# Nanobody variants against UPF0250 protein MESMUL_06280 from Sutterellaceae

Target sequence: MASSDSEKLLKFPSLFPIKVVGVAREGFTSEIHACVLDLVPDFDPESLENRLSSKGNYQSVTVRVIAQSQEHLDQIYLALNKIDGVKFIL

Starting nanobody, numbered sequentially along the chain: QVQLQESGGGSVQPGGSLTLSCAASGYTSSIAIMGWFRQAPGKENEGVAAIISVASFITYADSVKGRFTISRDNAKDTVYLRMNSLKPEDTAIYYCASLVYDSSVAEHILYWGQGTQVTVSS

A model of the two together, with the target as the first chain:
């Protein structure tokens, strides 16, 4: 508690809507899904949202994950960032 | 109520510089991510730069790498976008976005600012 700045900013476990934006391509959504399942075995695939940009050049995939800890959330973000074509994660 | 206030927009000549700021307020919970998006007339909404406080990494759009720098003042929950070597194609409304925890639904909610105009023209 002492070092916590105890109005500590992130709560765990909790649901995080992670938005992954990247270059649209075949397999983009499925690679994200596989990555999340590896780190969040109880991930609900029906919560996944997928949208194409108006010109189809970019794809936004939102995954809603229950992260158990700061370390768990960090692992998810880092893994998603390594997927080919990912440009931003929010 | 959560509010994101962008500032620092304006008009500059090509090659000029601007620094945008986005200050978050009105929240009682954590902020996980802050980033910048932009929308030019007739173009797609485009991610520009993001800083992920929980993972301590930064991403940029290819079109701005080497010219734009995102930074965050964690004590103030403020993110900055320093834009150098501005080009006419950087003309857009720039929006701040932030992910903030809402305890009433036990979820993090994405919030957007109102936008600030950046115009680069000779």

All structures and outcomes here were computed rather than measured, and real binding may differ.

## 1. A50M + I52V + V54T

Ala50, Ile52 and Val54 lay in CDR2 of the starting binder, which could not be placed reliably on the target and so had no assignable contacts. With A50M + I52V + V54T, the modelled complex seemed about as tightly bound. Its arrangement remained uncertain, and the starting design stayed the current lead.

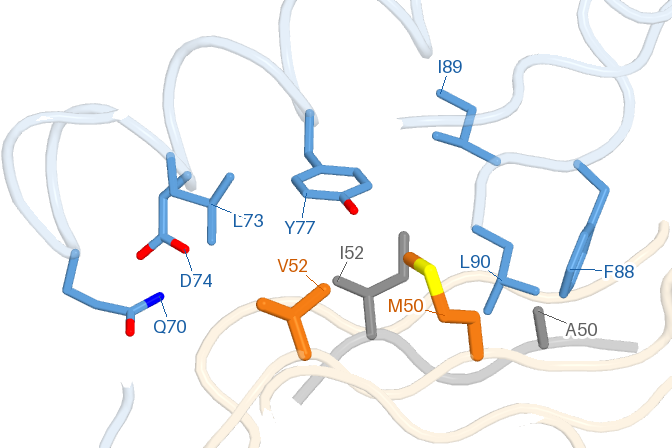
A50M + I52V (old side chains gray, new ones orange) with target Tyr77, Phe88 and Leu90 (blue). Here and below, any dashes link polar atoms that lie close in one sampled model; the discussion ignores those that don't recur across predictions.

## 2. A32V + Y101D + E107W

The binder's Ala32 (CDR1), Tyr101 and Glu107 (both CDR3) had no established partners. The variant was predicted to bind less avidly than the current lead. It too lacked a dependable pose, so no contact could explain the decline.

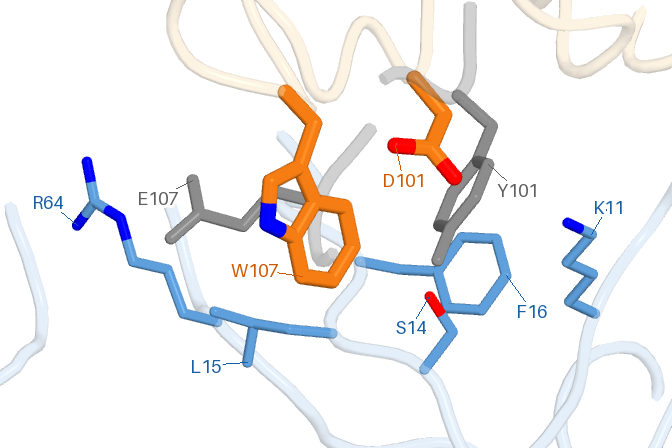
Y101D + E107W with target Leu15, Phe16 and Arg64.

## 3. S29E + I33L + A55D

Ser29 and Ile33 in CDR1 and Ala55 in CDR2 likewise had no known contacts. The prediction for S29E + I33L + A55D was that binding went down. The binder, now carrying extra negative charge, still had no settled position, and the cause remained open.

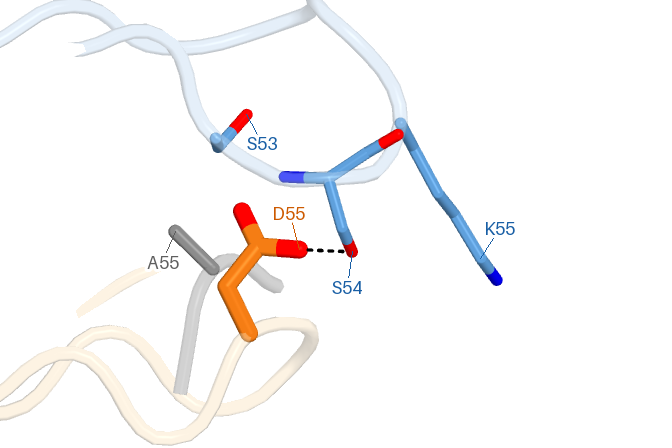
A55D with target Ser53, Ser54 and Lys55, the old binder overlaid on the new pose.

## 4. S56R + Y101L + L110E

These substitutions replaced Ser56 in CDR2 and Tyr101 and Leu110 in CDR3, none with a defined partner. With them, the modelled complex seemed far more tightly bound, and the variant became the current lead.

A defined pose emerged. Binder Arg56 lay against the target's helical Gln70 and formed a salt bridge with Asp74. Leu101 rested on target strand residues Phe16 and Pro17, while Glu110 paired with target Lys19. A hydrophobic contact supported by complementary charges plausibly fixed the orientation, although no substitution could be credited alone.

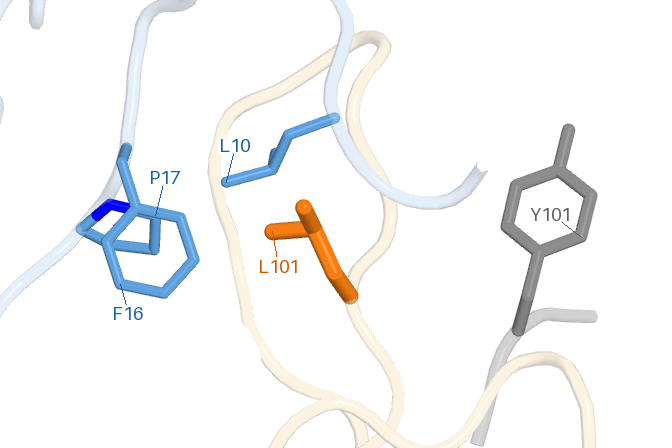
Y101L with target Leu10, Phe16 and Pro17, the old binder overlaid on the new pose.

## 5. S29G + E107F + H108M

Binder Ser29 made no persistent contact. In CDR3, Glu107 formed a salt bridge with target Arg64, despite the like charge of target Glu49 nearby, and His108 leaned on target Pro17. The variant was expected to bind far less avidly than the current lead. The pose became unreliable, possibly because phenylalanine could not replace the charge pairing with Arg64.

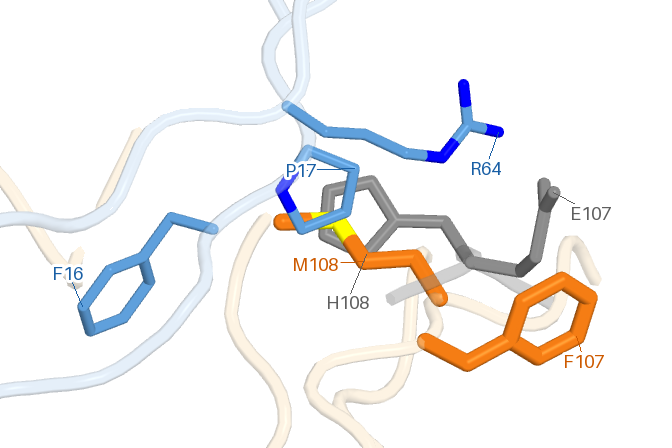
E107F + H108M with target Phe16, Pro17 and Arg64.

## 6. L101I + E107T + E110D

In CDR3, Leu101 covered target Phe16 and Pro17, while Glu107 and Glu110 paired with target Arg64 and Lys19, respectively. For this variant, predicted binding fell.

Asp110 kept the Lys19 salt bridge, and binder His108 gained a hydrogen bond to the Pro17 backbone. However, Ile101 retained only Pro17, and Thr107 merely grazed Pro17 and Arg64. Isoleucine's earlier branching and threonine's lack of charge could each have contributed.

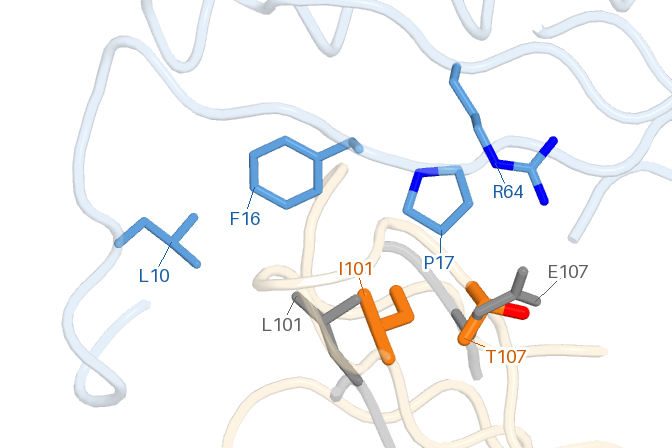
L101I + E107T with target Phe16, Pro17 and Arg64.

## 7. I52Q + L101M + H108Y

Binder Ile52 sat against the target's helical Tyr77, Leu101 against Phe16 and Pro17, and His108 against Pro17. With these substitutions, the computed complex seemed more loosely bound.

All of that packing persisted, with added hydrogen bonds from Gln52 to Tyr77 and from Tyr108 to the Pro17 backbone. The binder's framework Glu44 lost its hydrogen bond to target Asn57. The new bonds may not have repaid the cost of stripping water from polar groups.

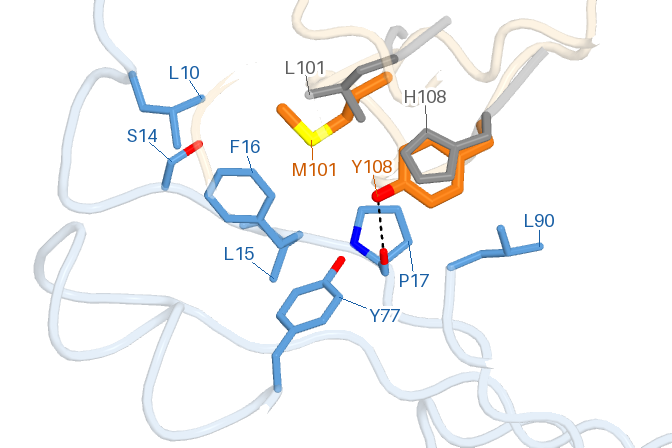
L101M + H108Y with target Phe16 and Pro17.

## 8. S30A + I31V + I33L

In CDR1, Ser30 had no lasting contact, Ile31 brushed target Leu9, and Ile33 packed against the target's C-terminal Leu90. The variant was predicted to bind much less avidly than the current lead.

Leu33 still met Leu90, but neither Ala30 nor Val31 engaged the target. In the binder's framework, Phe37 lost target Phe88, and Glu44 lost its packing on target Lys55 and its bond to Asn57. These conservative substitutions may therefore have shifted how the whole binder sat.

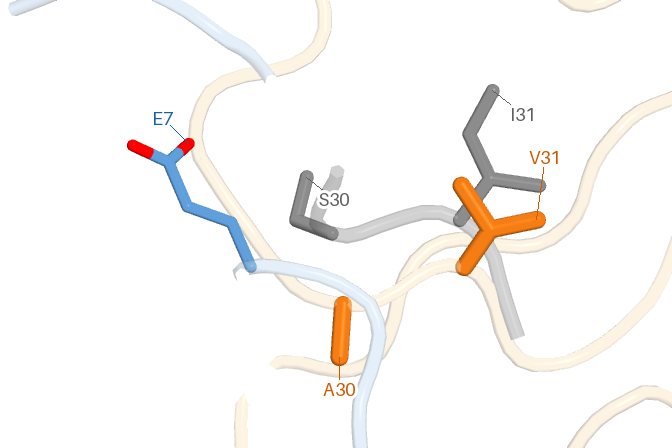
S30A + I31V with target Glu7, the old binder overlaid on the new pose.

## 9. L101S + A106G

Binder Leu101 lay on target Phe16 and Pro17. Ala106, also in CDR3, packed against target Leu15 and Arg64 and hydrogen-bonded to Arg64 through its backbone. Here, predicted binding dropped sharply.

Ser101 scarcely reached Pro17, Gly106 kept only the backbone bond, and binder Phe37 lost target Leu90. Trimming both side chains probably left the target's nonpolar strand surface poorly covered, and glycine may also have loosened the loop.

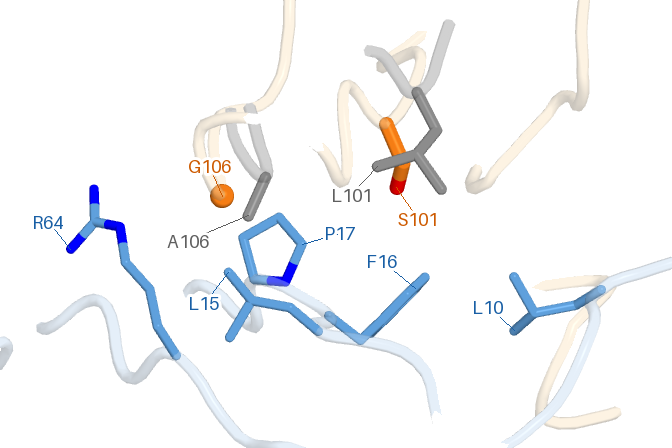
L101S + A106G with target Leu15, Phe16, Pro17 and Arg64.

## 10. R56K + T59D + E107N

Binder Arg56 engaged target Gln70 and Asp74, Thr59 in CDR2 rested on target Phe88, and Glu107 paired with target Arg64. With these substitutions, the modelled complex seemed far more loosely bound. No reliable pose remained. Placing a carboxylate beside the Phe88 ring and removing Arg64's charged partner were both plausible causes.

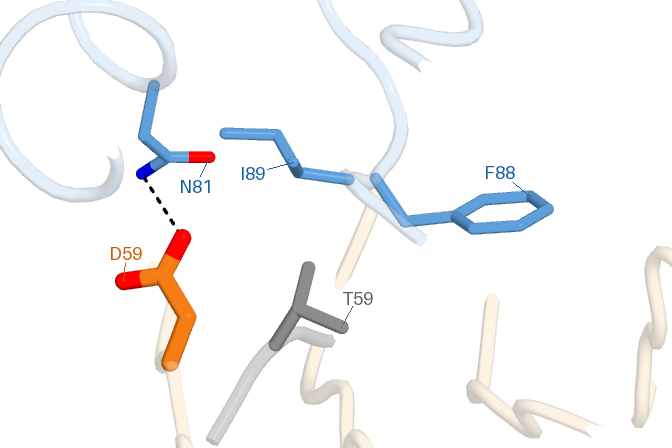
T59D with target Asn81, Phe88 and Ile89.

## 11. I31R + T59R + L99H

Binder Ile31 lightly touched target Leu9, while Thr59 and CDR3's Leu99 packed against target Phe88 and Leu90, respectively. The variant was expected to bind far less avidly than the current lead. It could not be positioned with confidence. Each substitution put a charged or polar group where a hydrophobic target residue had been the partner, which probably discouraged burial.

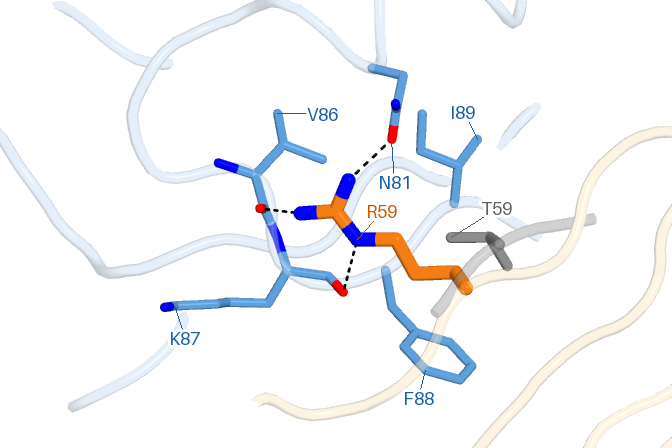
T59R with target Asn81, Lys87 and Phe88.

## 12. A32Y + I52L + V105A

Binder Ala32 had no regular partner, Ile52 met target Tyr77, and Val105 in CDR3 skimmed target Arg64. The prediction was a steep fall in binding.

Tyr32 reached target Lys8 and Leu10, Leu52 kept Tyr77, and Ala105 lost contact. Elsewhere, binder Val54, Ala55 and Ala106 lost their packing on target Phe16, Tyr77 and Arg64, respectively. The bulky tyrosine or the reshaped residue 52 may have displaced neighboring loops.

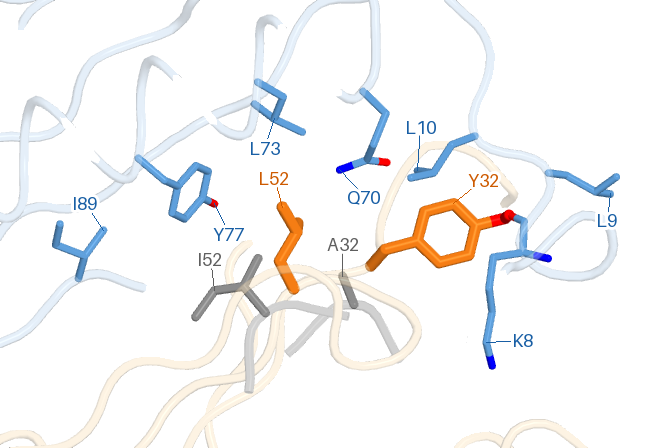
A32Y + I52L with target Lys8, Leu10 and Tyr77.

## 13. S53F + R56S

In CDR2, Ser53 made no consistent contact, whereas Arg56 packed on target Gln70 and paired with Asp74. With S53F + R56S, the computed complex seemed more tightly bound, and this variant became the current lead.

Ser56 hydrogen-bonded to Gln70 and Asp74, and also to Asp74 through its own backbone, while binder Val54 lost a backbone bond to Gln70. The salt bridge was thus apparently replaceable. Phe53 had no stable partner, so any contribution from it may have come through loop shape.

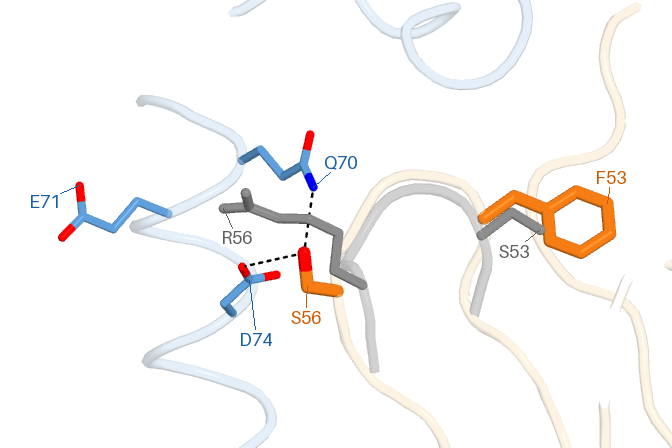
S53F + R56S with target Gln70, Glu71 and Asp74.

## 14. I52F + S56K + T59H

Binder Ile52 contacted target Tyr77 and Leu90, Ser56 bonded to Gln70 and Asp74, and Thr59 lay on Phe88. The variant was predicted to bind much less avidly than the current lead.

Phe52 and His59 kept the same partners, but Lys56 found none, and binder Ala55 lost target Leu73. Binder Tyr27 and Ser30 newly engaged target Lys8. The larger rings may have pushed CDR2 away from the target helix.

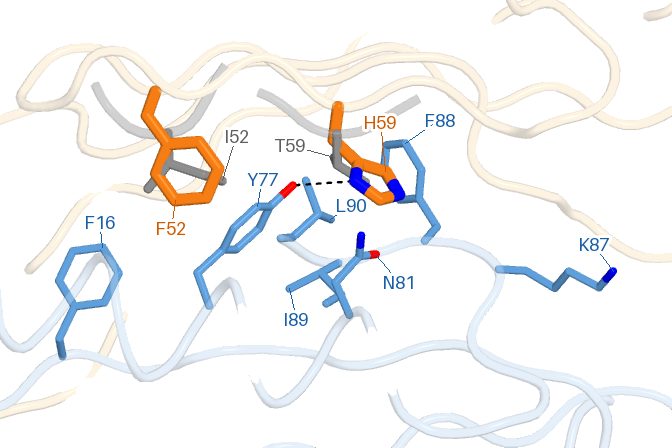
I52F + T59H with target Tyr77, Phe88 and Leu90.

## 15. A32V + S56R + L99F

Binder Ala32 had no steady partner, Ser56 bonded to target Gln70 and Asp74, and Leu99 packed against target Leu90. Predicted binding rose, making this variant the current lead.

Val32 reached target Phe16, Phe99 stayed on Leu90, and Arg56 lay against Gln70 without its earlier salt bridge. Binder Val54 gained target Leu73, while His108 lost Phe16. Fuller hydrophobic packing was the likely benefit. A32V had also appeared in variant 2, with the opposite outcome, so its value may have depended on the surrounding residues.

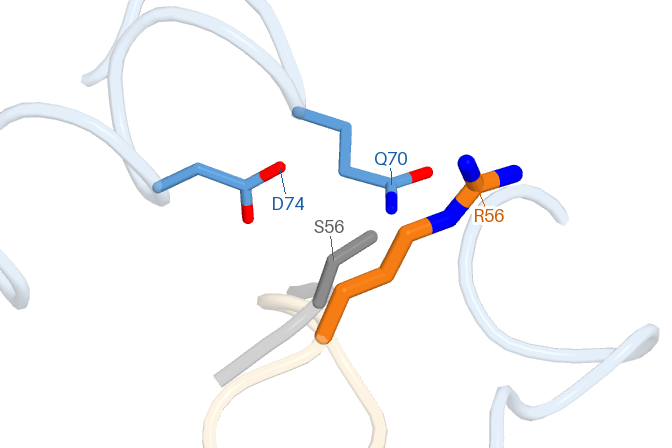
S56R with target Gln70 and Asp74.

## 16. V32A + R56S + L101Y

Binder Val32 touched target Phe16, Arg56 touched Gln70, and Leu101 covered Phe16 and Pro17. With these reversions to the starting residues, the modelled complex seemed more loosely bound.

Ala32 lost Phe16, and Ser56 bonded to target Asp74. Tyr101 kept leucine's partners, added target Leu10, and hydrogen-bonded to target Ser14 and the Leu15 backbone. Binder His108 regained Phe16, but Ala106 lost its packing on Arg64. Tyrosine's broader reach may have cost CDR3 its close fit, although the loss of Val32 could also have mattered.

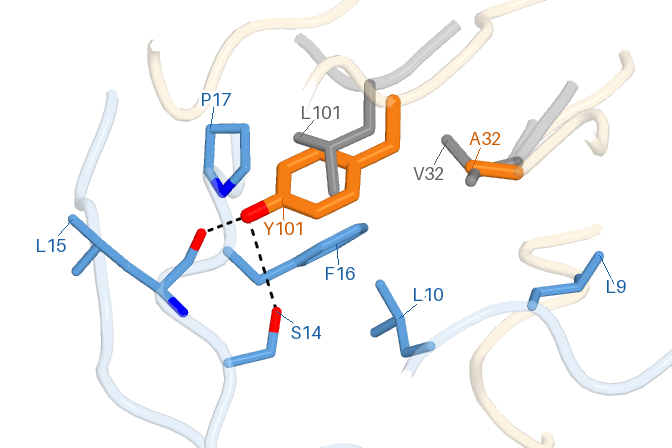
V32A + L101Y with target Leu10, Ser14, Leu15, Phe16 and Pro17.

## 17. F53V + L101W

Binder Phe53 only grazed target Leu9, while Leu101 sat on target Phe16 and Pro17. The variant was expected to bind far less avidly than the current lead.

Val53 made no lasting contact, and Trp101 retained only Pro17. Binder Phe57 and Ala106 lost their packing on target Ile89 and Arg64, respectively, although Val54 regained its backbone bond to Gln70. Tryptophan was probably too bulky here, but an indirect role for Phe53 could not be excluded.

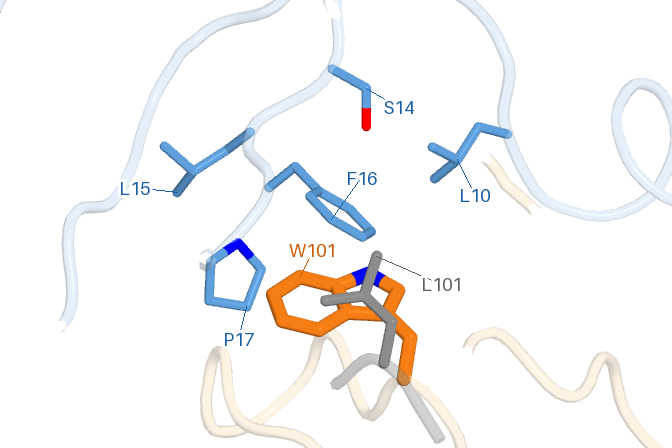
L101W with target Leu10, Phe16 and Pro17.

## 18. A50V + F57N + F99Y

Binder Ala50 met target Phe88, and Phe99 met Leu90. Phe57 in CDR2 spread across target Tyr77, Leu78, Asn81 and Ile89. For this variant, computed binding declined.

Val50 added Leu90, Tyr99 kept it, and binder His108 gained target Phe16. Asn57, however, offered only a hydrogen bond to Asn81, and binder Glu44 lost its bond to the backbone of target Ser54. Removing the ring from a largely hydrophobic patch was the likeliest cause.

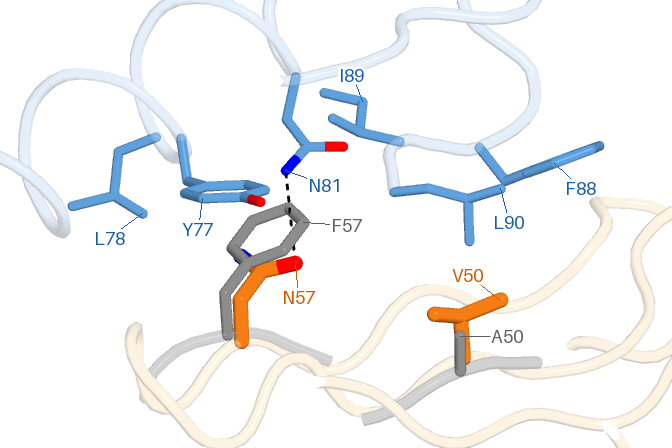
A50V + F57N with target Tyr77, Leu78, Asn81, Phe88, Ile89 and Leu90.

## 19. A55L + E107S

Binder Ala55 nestled against target Leu73 and Tyr77, and Glu107 paired with target Arg64 near Glu49. With A55L + E107S, the predicted complex seemed far more loosely bound.

Leu55 extended to target Asp74, while Ser107 made only glancing contact with Pro17 and Arg64. Binder Val32 and Phe57 lost target Phe16 and Ile89, respectively, though Val54 gained a backbone bond to Gln70. Crowding at the helix and the missing salt bridge may both have contributed.

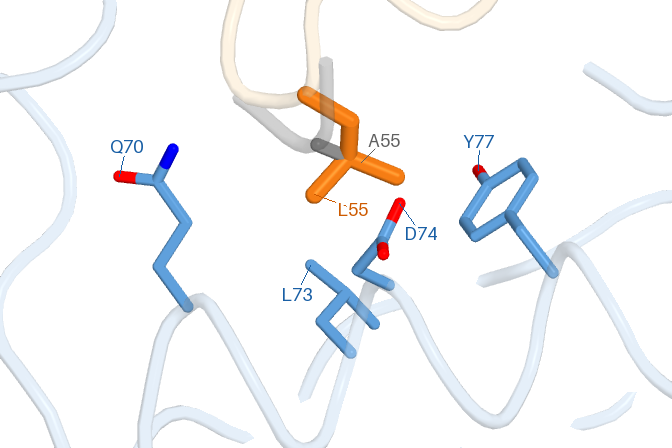
A55L with target Leu73, Asp74 and Tyr77.

## The best design and what the predictions favored

Variant 15 was the best overall, carrying A32V + S53F + S56R + L99F + Y101L + L110E. It had a confidently modelled interface and was predicted to bind far more strongly than the starting design.

Its sequence: QVQLQESGGGSVQPGGSLTLSCAASGYTSSIVIMGWFRQAPGKENEGVAAIIFVARFITYADSVKGRFTISRDNAKDTVYLRMNSLKPEDTAIYYCASFVLDSSVAEHIEYWGQGTQVTVSS

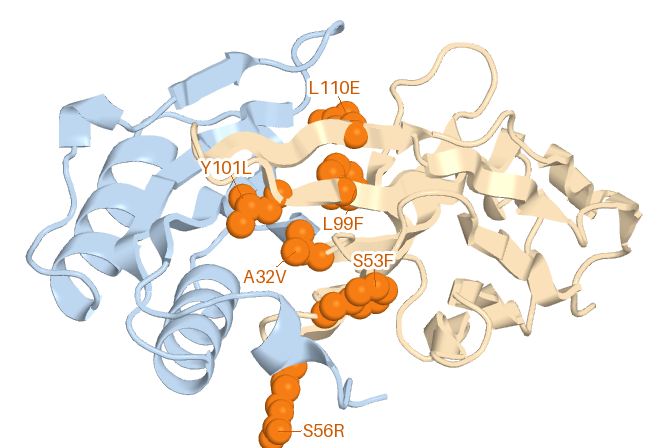
The whole final complex, with the target pale blue, the binder pale orange and side chains differing from the start as orange spheres.

The predictions favored close hydrophobic coverage of the target. Binder Val32, Val54 and Leu101 converged on target Phe16, with Leu101 and His108 on Pro17. Binder Ile52, a small Ala55 and an aromatic Phe57 covered the helix around target Tyr77. Binder Phe37, Ala50 and Thr59 met target Phe88, while Ile33, Phe37, Ile52 and Phe99 surrounded Leu90.

Around this core, the favored design placed Ala106 and an acidic Glu107 at target Arg64. Its framework Glu44 hydrogen-bonded to the target loop from Ser53 to Asn57, and its Asp62 paired with target Lys87. Binder position 56 accommodated arginine or serine, whereas both lysine variants fared much worse. The early salt bridge from Glu110 to target Lys19 was not among the final contacts.

Because substitutions always came in groups, single-position preferences remained inferences. The predictions favored keeping leucine at binder position 101 and the negative charge at 107. They argued against charged or bulky residues at 59, polar replacements at 52, 57 and 99, and added bulk at 52 or 55 that gained local contact at the expense of neighboring packing.